# Side-chain changes in a minibinder against a DUF3575 protein

The target was a DUF3575 domain-containing protein from a Spirochaetaceae bacterium.

Target sequence: MGKRNIPFLVPILLLFCQGLSAKPAEGGFRAEALVETNVAYLALSALSTSPNNVFLVIPVNSQIMIAEKFSIDPSLVFVYNKNSSSKEDNFMVLFDLGASFHFGAGLQGWVIGLTPGVFYSFDSRLAGFSASIKSGYQWVLEKGLVLGVMLGGRYIYLDGTLVIPDLALNLGWRL

Starting binder sequence: MKEILFFIFKQLEFQNNLIKLIVSEVFGDESEEIVKIVKELLDKNFEKSKKFFEKMKKKDEKN

The two are predicted to dock like this:
């Protein structure tokens, strides 16, 4: 338990040191777009896939600065599932179009956002509503690498409401 | 419906475990009380969610 802090401490320390050396945003909005993925979803995919069950969650997110402090955050999450006991594939897509307020310079720093979206299951032909709230910190590193840690919640409406806590570990590139 | 509920439950289960792990690793040396509170909140929400899933499963079976 305590002796296994090393795997997390090293990435945390590296991110902290990189954040101290990160360049400030130089201009307006033309250099302030981000394409990223959520490694927590990728980890879920890796941990949930076996010879007997394929479960893939592949997120592609973007943050596009449209004003000095505001970004538009489109996101696509592709979900594929196949169980060995079932002969049918299951495809689902989550599409979010959110907005975020950035407290720092451009992409760097504290961020808070609200991301409404929809999901659609191709197998069930059902659609639903989703919304998430997120807050966290982003580090813009040298060569445009961007790391982020976000904590929030995802509300899902399906004849009732569910709340899924959401810790996102984002890795991306500033365009 | 069944595949949607499966995805949501898998995501919920994973997020609970991930957050518990991170909180324990980051705050375990500093404050056991924070770790305990977070785990209790996550467990409470998980139990509520299980009741919702059981409700939706029964509703789906009646169709």
């Amino acid at each position: 338990m305590g002796k296994r802090n090393i795997p997390f401490l090293v990435p945390i320390l590296l991110l902290f040191c990189q954040g101290l050396s990160a360049k400030p945003a130089e201009g307006g909005f033309r250099a302030e777009a981000l394409v990223e993925t959520n490694v927590a979803y990728l980890a879920l995919s890796a941990l949930s896939t076996s010879p007997n069950n394929v479960f893939l969650v592949i997120p592609v997110n973007s943050q596009i600065m449209i004003a000095e402090k505001f970004s538009i955050d489109p996101s696509l999450v592709f979900v594929y599932n196949k169980n060995s006991s079932s002969k049918e594939d299951n495809f689902m897509v989550l599409f979010d179009l959110g907005a975020s307020f950035h407290f720092g310079a451009g992409l760097q720093g504290w961020v808070i956002g609200l991301t409404p979206g929809v999901f659609y299951s191709f197998d069930s032909r059902l659609a639903g509503f989703s919304a998430s709230i997120k807050s966290g910190y982003q580090w813009v590193l040298e060569k445009g690498l961007v790391l982020g840690v976000m904590l929030g919640g995802r509300y899902i409406y399906l004849d009732g409401t569910l709340v899924i806590p959401d810790l996102a570990l984002n890795l991306g590139w500033r365009l | 419906m069944k595949e949607i509920l499966f995805f949501i439950f898998k995501q919920l289960e994973f997020q609970n475990n991930l957050i518990k792990l991170i909180v324990s690793e980051v705050f375990g040396d500093e404050s056991e009380e924070i770790v305990k509170i977070v785990k209790e909140l996550l467990d409470k929400n998980f139990e509520k969610s299980k009741k919702f899933f059981e409700k939706m499963k029964k509703k789906d079976e009646k169709n």

All structures and binding effects described here were predicted by computation, and none was measured.

## The rim of the interface

The first variant changed binder lysine 57 to arginine. Predicted verdict: an equivalent binder. Neither side chain made steady contact with the target from this spot on the second helix, and the swap preserved the positive charge. The starting design remained the parent, the best design so far and the basis for the next variant.

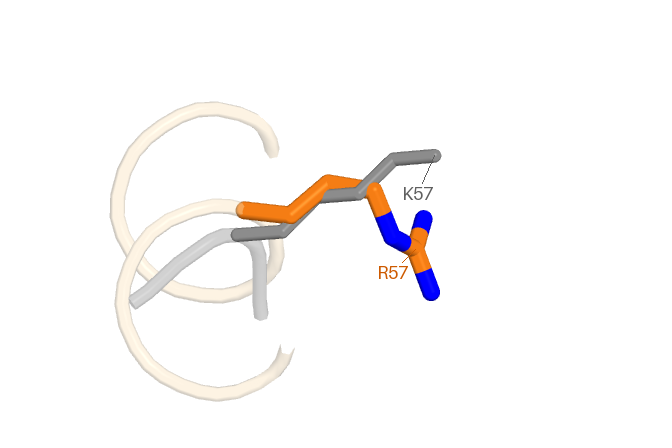
Lysine 57 to arginine, with the old side chain gray and the new one orange; target residues, blue in the close-ups, are too distant to appear here. Each close-up shows one of several predicted models, with close polar atoms joined by dashes; the discussion ignores those that don't recur across predictions.

For the methionine 1 to glutamate variant, the result was a predicted loss relative to the parent. Binder Met1 had rested against target Leu126 and made a backbone hydrogen bond to target Ser124. The variant could not be placed reliably, but a charged side chain was plausibly a poor partner for that leucine.

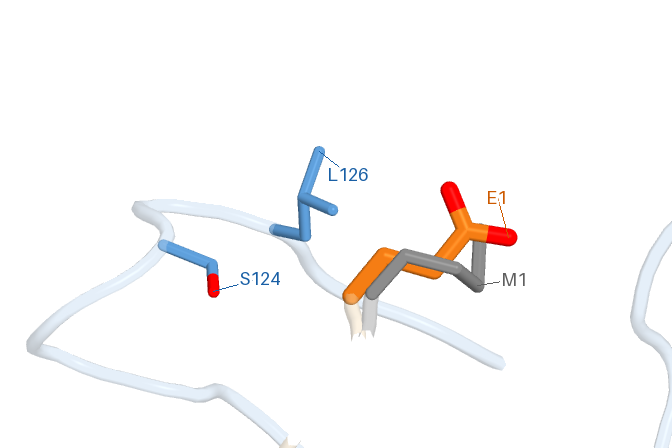
Methionine 1 to glutamate, with target Ser124 and Leu126.

With isoleucine 22 changed to leucine and lysine 59 to alanine, predicted affinity fell. Binder Ile22 had touched target Leu167, and binder Lys59 had formed a salt bridge with target Asp159. Alanine cannot make that bridge, but with two changes and an uncertain binding position, the cause stayed open.

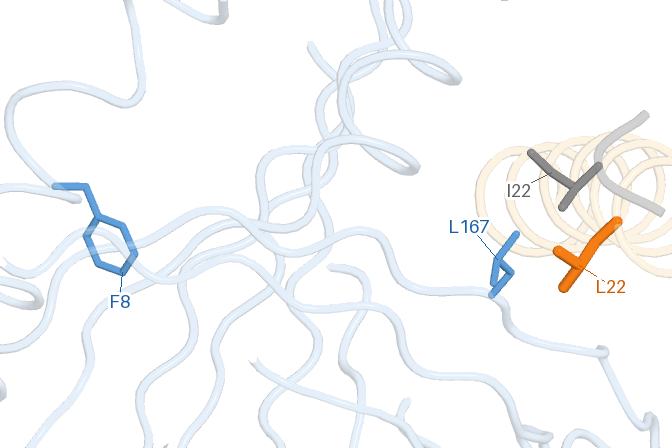
Isoleucine 22 to leucine, with target Phe8 and Leu167.

## The first helix and its hydrophobic contacts

Next came phenylalanine 7 to asparagine with glutamine 15 to serine. Predicted verdict: an impaired binder, with no dependable placement. Binder Phe7 had covered target Phe55, Val57, Val79, Met92 and Leu94. Binder Gln15 had lain along target Ile164, Pro165 and Asp166 and hydrogen-bonded to the backbone of Leu167. Both replacements were shorter and polar, so either could have left a gap.

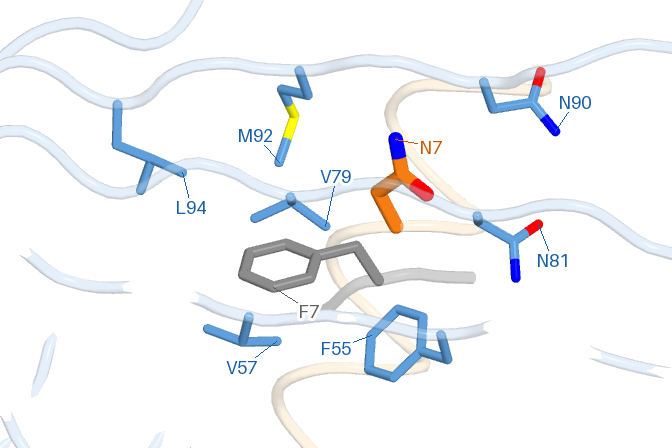
Phenylalanine 7 to asparagine, with target residues including Phe55, Val57, Val79, Met92 and Leu94.

Binding was modelled for isoleucine 8 to phenylalanine, serine 31 to aspartate and methionine 56 to phenylalanine together, and it fell short of the parent's. Binder Ile8 had met target Ile156, binder Met56 had met target Asp159, and the binder's loop residue Ser31 had no steady partner. The rings may have been too bulky, though no trustworthy complex emerged to show it.

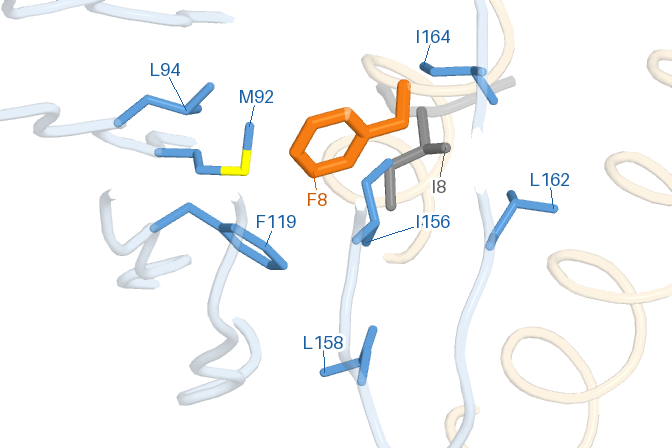
Isoleucine 8 to phenylalanine, with target residues including Phe119, Ile156, Leu162 and Ile164.

The binder was then modified by leucine 5 to valine, and its expected affinity dropped. Binder Leu5 had only grazed target Leu158, which hardly explained the loss or the variant's uncertain placement. Valine favors helices less than leucine does, so the first helix itself may have suffered.

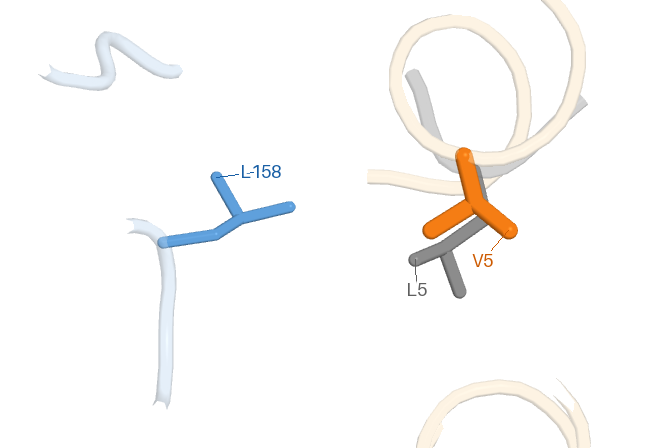
Leucine 5 to valine, with target Leu158.

The following variant took glutamate 25 to phenylalanine. Computed verdict: an improved binder. Neither residue held a steady target contact at this end of the first helix, and binder Ile22 lost touch with target Leu167, so the contacts did not account for the gain. This variant became the parent.

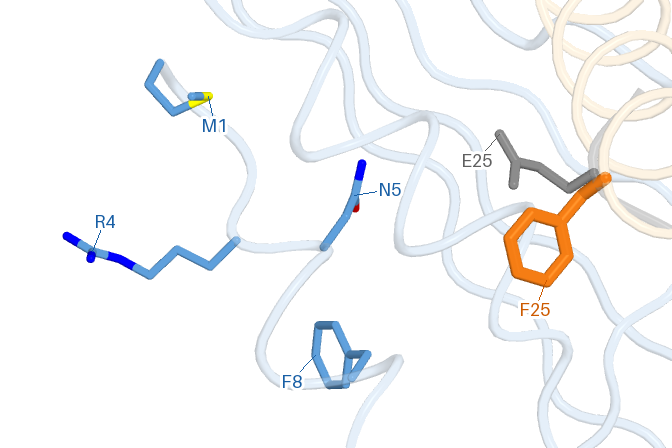
Glutamate 25 to phenylalanine, with target Met1, Arg4, Asn5 and Phe8.

For lysine 10 to glutamate, predicted binding was weaker than the parent's. Both side chains lay against target Phe55. An aromatic face generally suits a positive charge better than a negative one, which may explain the preference. Binder Lys10 was retained.

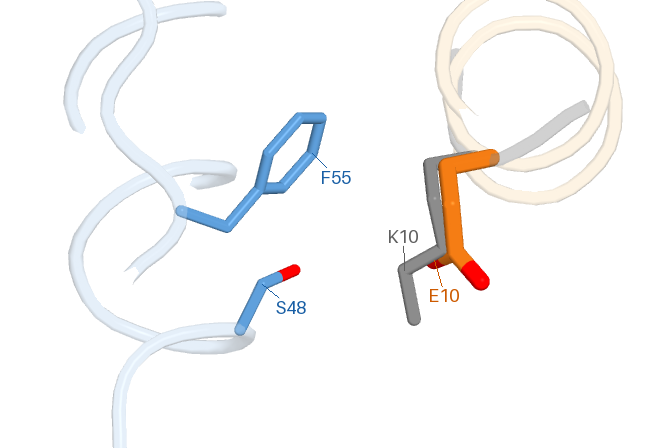
Lysine 10 to glutamate, with target Ser48 and Phe55.

When isoleucine 8 became asparagine, leucine 18 became lysine and isoleucine 19 became methionine, modelled affinity fell sharply. The original residues had made hydrophobic contacts: binder Ile8 with target Ile156, binder Leu18 with target Leu167, and binder Ile19 with target Leu151, Pro165 and Leu167. The variant found no convincing position. Burying an amide and a charge was probably costly, although no change was isolated.

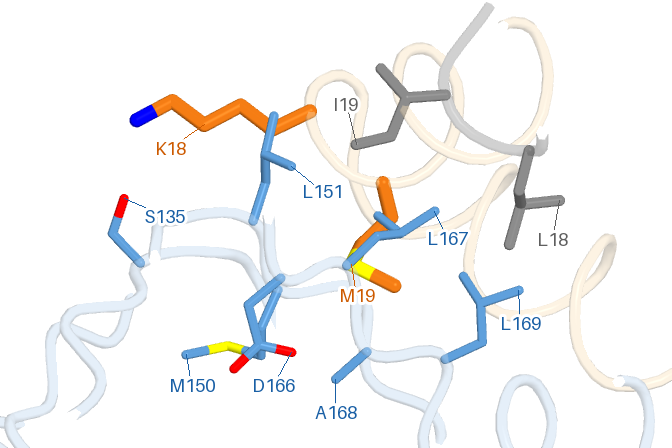
Isoleucine 19 to methionine and leucine 18 to lysine, laid onto the parent's pose, with target residues including Leu151, Asp166 and Leu167.

## The polar pocket and its flanks

Glutamine 11 to glutamate was examined alone. Predicted verdict: a better binder. Binder Gln11 had touched and hydrogen-bonded to target Tyr41. Glutamate preserved both interactions, reached target Ile164 and added a salt bridge to target Arg154. That pairing apparently outweighed the like charge of nearby target Asp166, and the change was carried forward.

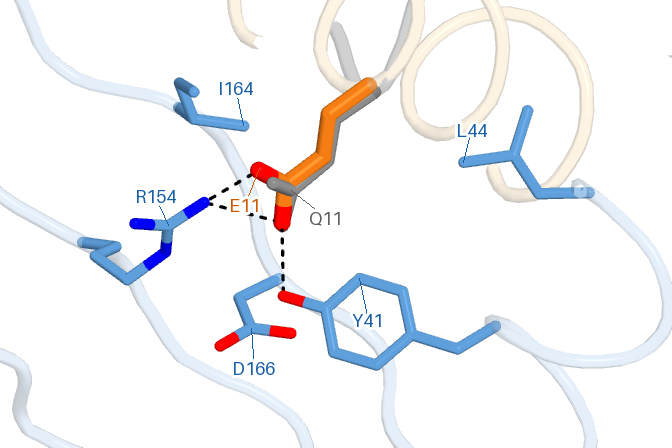
Glutamine 11 to glutamate, with target Tyr41, Leu44, Arg154, Ile164 and Asp166.

For methionine 1 to aspartate with phenylalanine 7 to tyrosine, the result was a large predicted loss. Binder Asp1 kept the backbone bond to target Ser124 but gave up target Leu126. Binder Tyr7 left target Val57 and Leu94 and met Asn81, perhaps because its hydroxyl suited the hydrophobic patch poorly. Binder Glu3 also lost hydrogen bonds to target Ser121 and the Ser124 backbone. Either change could have been responsible.

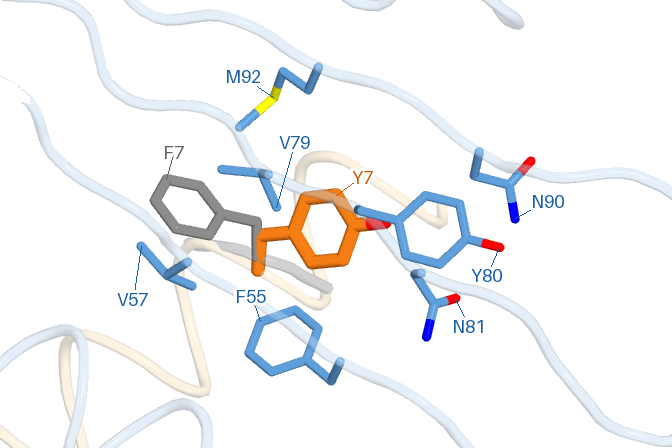
Phenylalanine 7 to tyrosine, with target residues including Phe55, Val57, Val79, Asn81 and Met92.

Changing glutamate 11 to isoleucine lowered the computed affinity. Isoleucine still touched target Tyr41, but the hydrogen bond to it, the salt bridge to target Arg154 and the contact with target Ile164 were gone. The pocket seemed to need a polar partner, and binder Glu11 stayed.

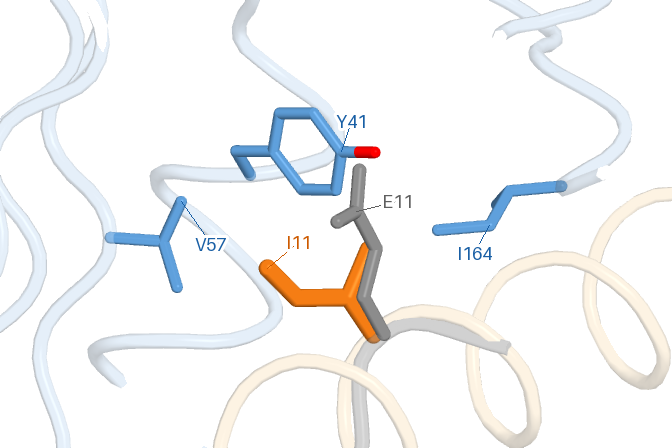
Glutamate 11 to isoleucine, with the old binder laid onto the new pose and target Tyr41, Val57 and Ile164 drawn.

Another variant changed isoleucine 19 to tryptophan. Predicted verdict: a poorer binder. Binder Ile19 had met target Pro165 and Leu167. Tryptophan added target Leu151 and Asp166, while binder Gln15 lost its packing against target Leu167. The large ring may have crowded its neighbors, so wider contact did not mean a better fit.

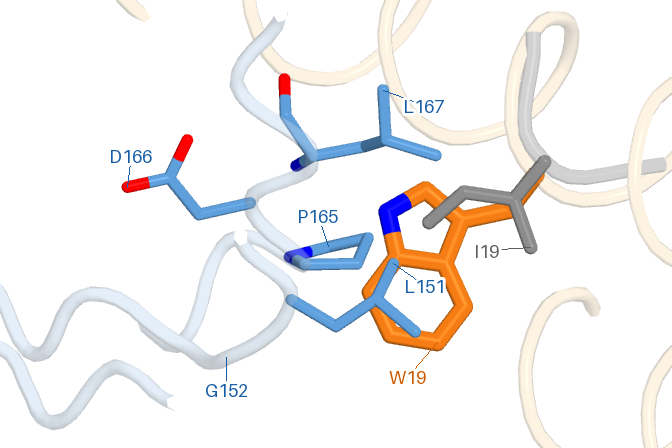
Isoleucine 19 to tryptophan, with target Leu151, Gly152, Pro165, Asp166 and Leu167.

The combination of isoleucine 4 to methionine, phenylalanine 7 to arginine and isoleucine 8 to asparagine was predicted to bind far worse than the parent. Binder Ile4 had nestled among target Met92, Phe119, Ser121 and Leu158, binder Phe7 had covered the patch around target Val57, and binder Ile8 had met target Ile156 and Ile164. No reliable arrangement was found. Charged and polar groups probably suited this largely hydrophobic surface badly.

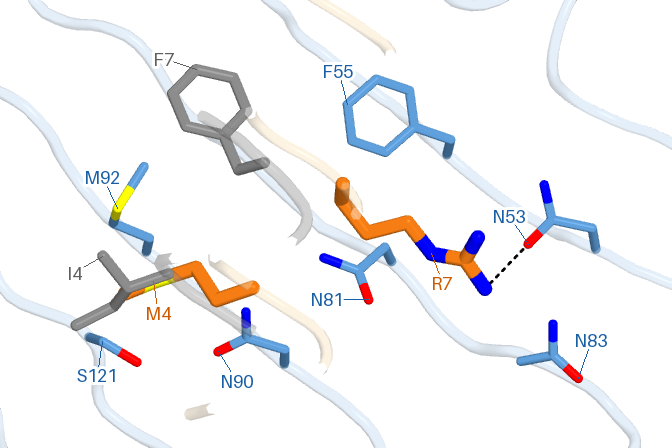
Phenylalanine 7 to arginine and isoleucine 4 to methionine, with target residues including Phe55, Asn81, Asn90, Met92 and Ser121.

## Contacts along the two helices

With glutamate 3 changed to aspartate and glutamate 13 to valine, predicted affinity rose. The shorter binder Asp3 kept hydrogen bonds to target Ser121 and Ser124, lost the bond to the Ser124 backbone and remained near the like-charged target Asp123. Binder position 13 had no steady target contact before or after, while binder Lys10 gained a hydrogen bond to target Ser48. Neither change could be credited alone, and both entered the parent.

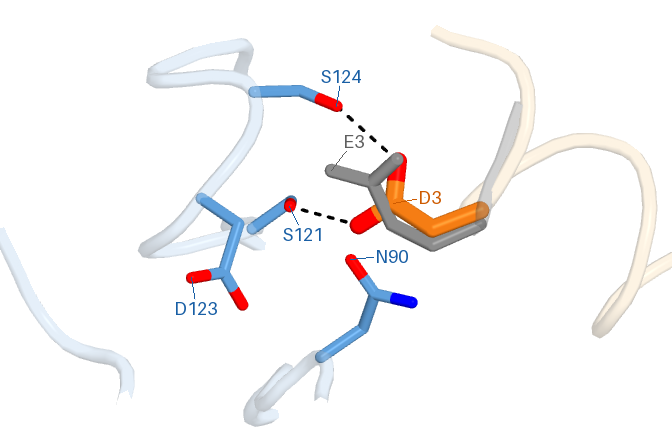
Glutamate 3 to aspartate, with target Asn90, Ser121, Asp123 and Ser124.

Asparagine 16 to threonine was paired with isoleucine 22 to phenylalanine. Predicted verdict: about equivalent. Binder position 16 only brushed target Pro165 in either form. Binder Phe22 reached target Val149 as well as Leu167, but binder Leu12 lost contact with target Ile164. The parent was kept.

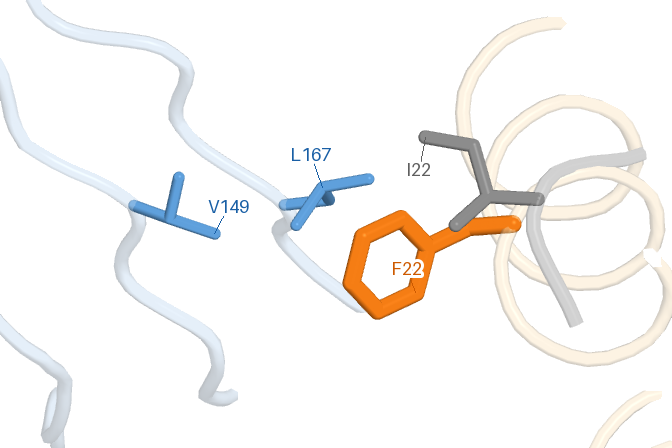
Isoleucine 22 to phenylalanine, with target Val149 and Leu167.

For isoleucine 8 to leucine, isoleucine 19 to threonine and isoleucine 22 to phenylalanine, the result was a predicted gain over the parent. Binder Leu8 preserved the contacts with target Ile156 and Leu162. Binder Thr19 largely withdrew from target Leu151, Pro165 and Leu167, while binder Phe22 spread across target Val149, Leu151 and Leu167. Since Phe22 had brought no gain in the preceding pair, the smaller residue at 19 may have made room for it, though Leu8 could also have contributed. All three changes were carried forward.

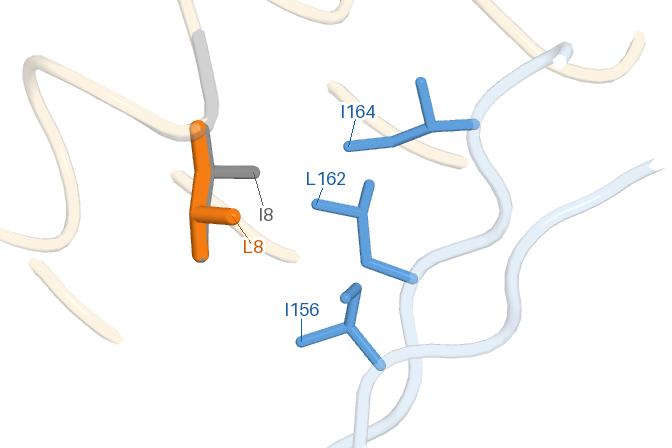
Isoleucine 8 to leucine, with target Ile156, Leu162 and Ile164.

When glutamate 54 was shortened to aspartate, expected affinity held steady. This second-helix position kept its charge and had no steady target partner in either form. The change was not adopted.

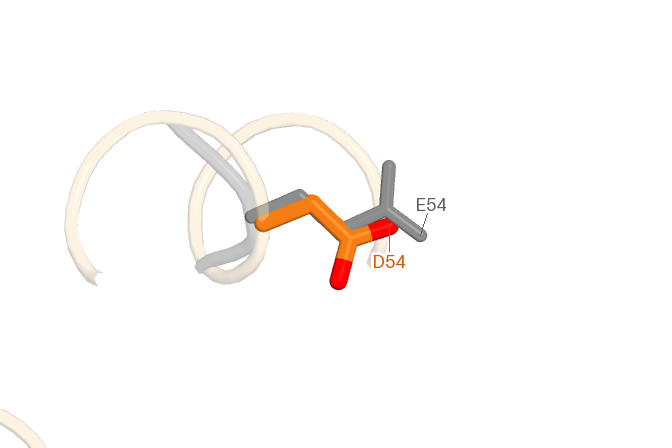
Glutamate 54 to aspartate, with no target residue near enough to be drawn.

Leucine 12 was then changed to alanine. Predicted verdict: an equivalent binder. Alanine still touched target Ile164, and binder Thr19 settled against target Pro165, suggesting that leucine's extra bulk mattered little here. The parent kept Leu12.

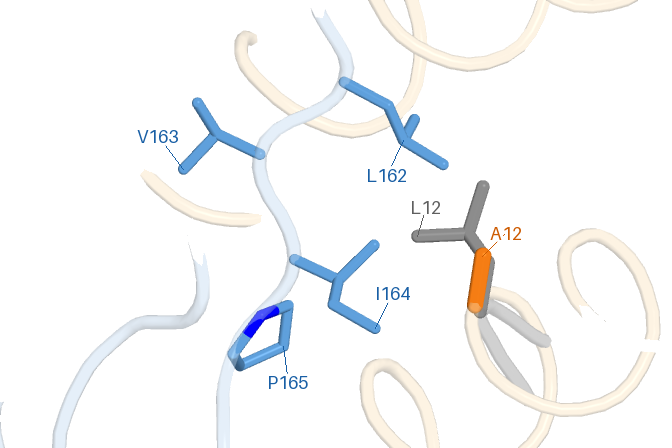
Leucine 12 to alanine, with target Leu162, Val163, Ile164 and Pro165.

## The complex as a whole

The best design carried Asp3, Leu8, Glu11, Val13, Thr19, Phe22 and Phe25. It was predicted to bind far better than the starting design, with a confidently modelled interface.

Final binder sequence: MKDILFFLFKELVFQNNLTKLFVSFVFGDESEEIVKIVKELLDKNFEKSKKFFEKMKKKDEKN

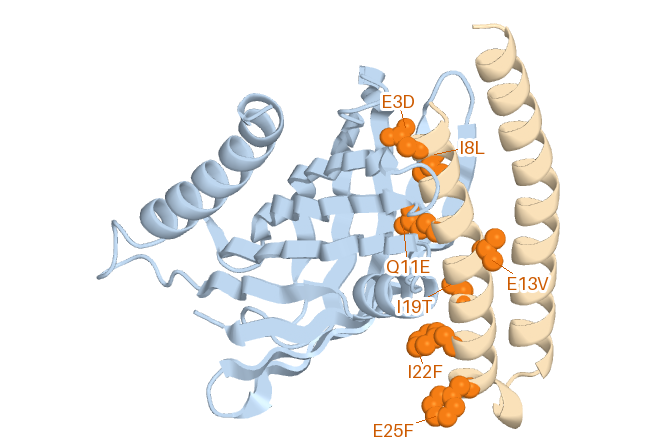
The whole final complex, with the target pale blue, the binder pale orange and side chains that differ from the start as orange spheres.

The predictions favored a mostly hydrophobic first helix. Binder Phe7 covered the patch around target Phe55, Val57 and Met92, supported by aliphatic residues at binder positions 4 and 8. Binder Phe14 lay against target Ala40, Ala43, Leu44 and Leu47. Binder Leu18 and Phe22 met target Leu167, with the ring at 22 favored alongside Thr19 and Leu8. On the second helix, binder Phe52 and Phe53 met target Leu162, although neither was varied.

Among polar contacts, the clearest predicted preference was glutamate at binder position 11, pairing with target Tyr41 and Arg154. The favored design also placed binder Asp3 beside target Ser121 and Ser124, binder Gln15 and Asn45 against the target backbone, and binder Lys59 opposite target Asp159. Phenylalanine was favored at binder position 25 without an evident contact to explain it.

The predictions argued against an acid at binder position 1 or 10, valine at 5, isoleucine at 11 and tryptophan at 19. They also disfavored every variant that replaced binder Phe7 or put a polar residue at binder position 8 or 18, though those changes were only tried in combination.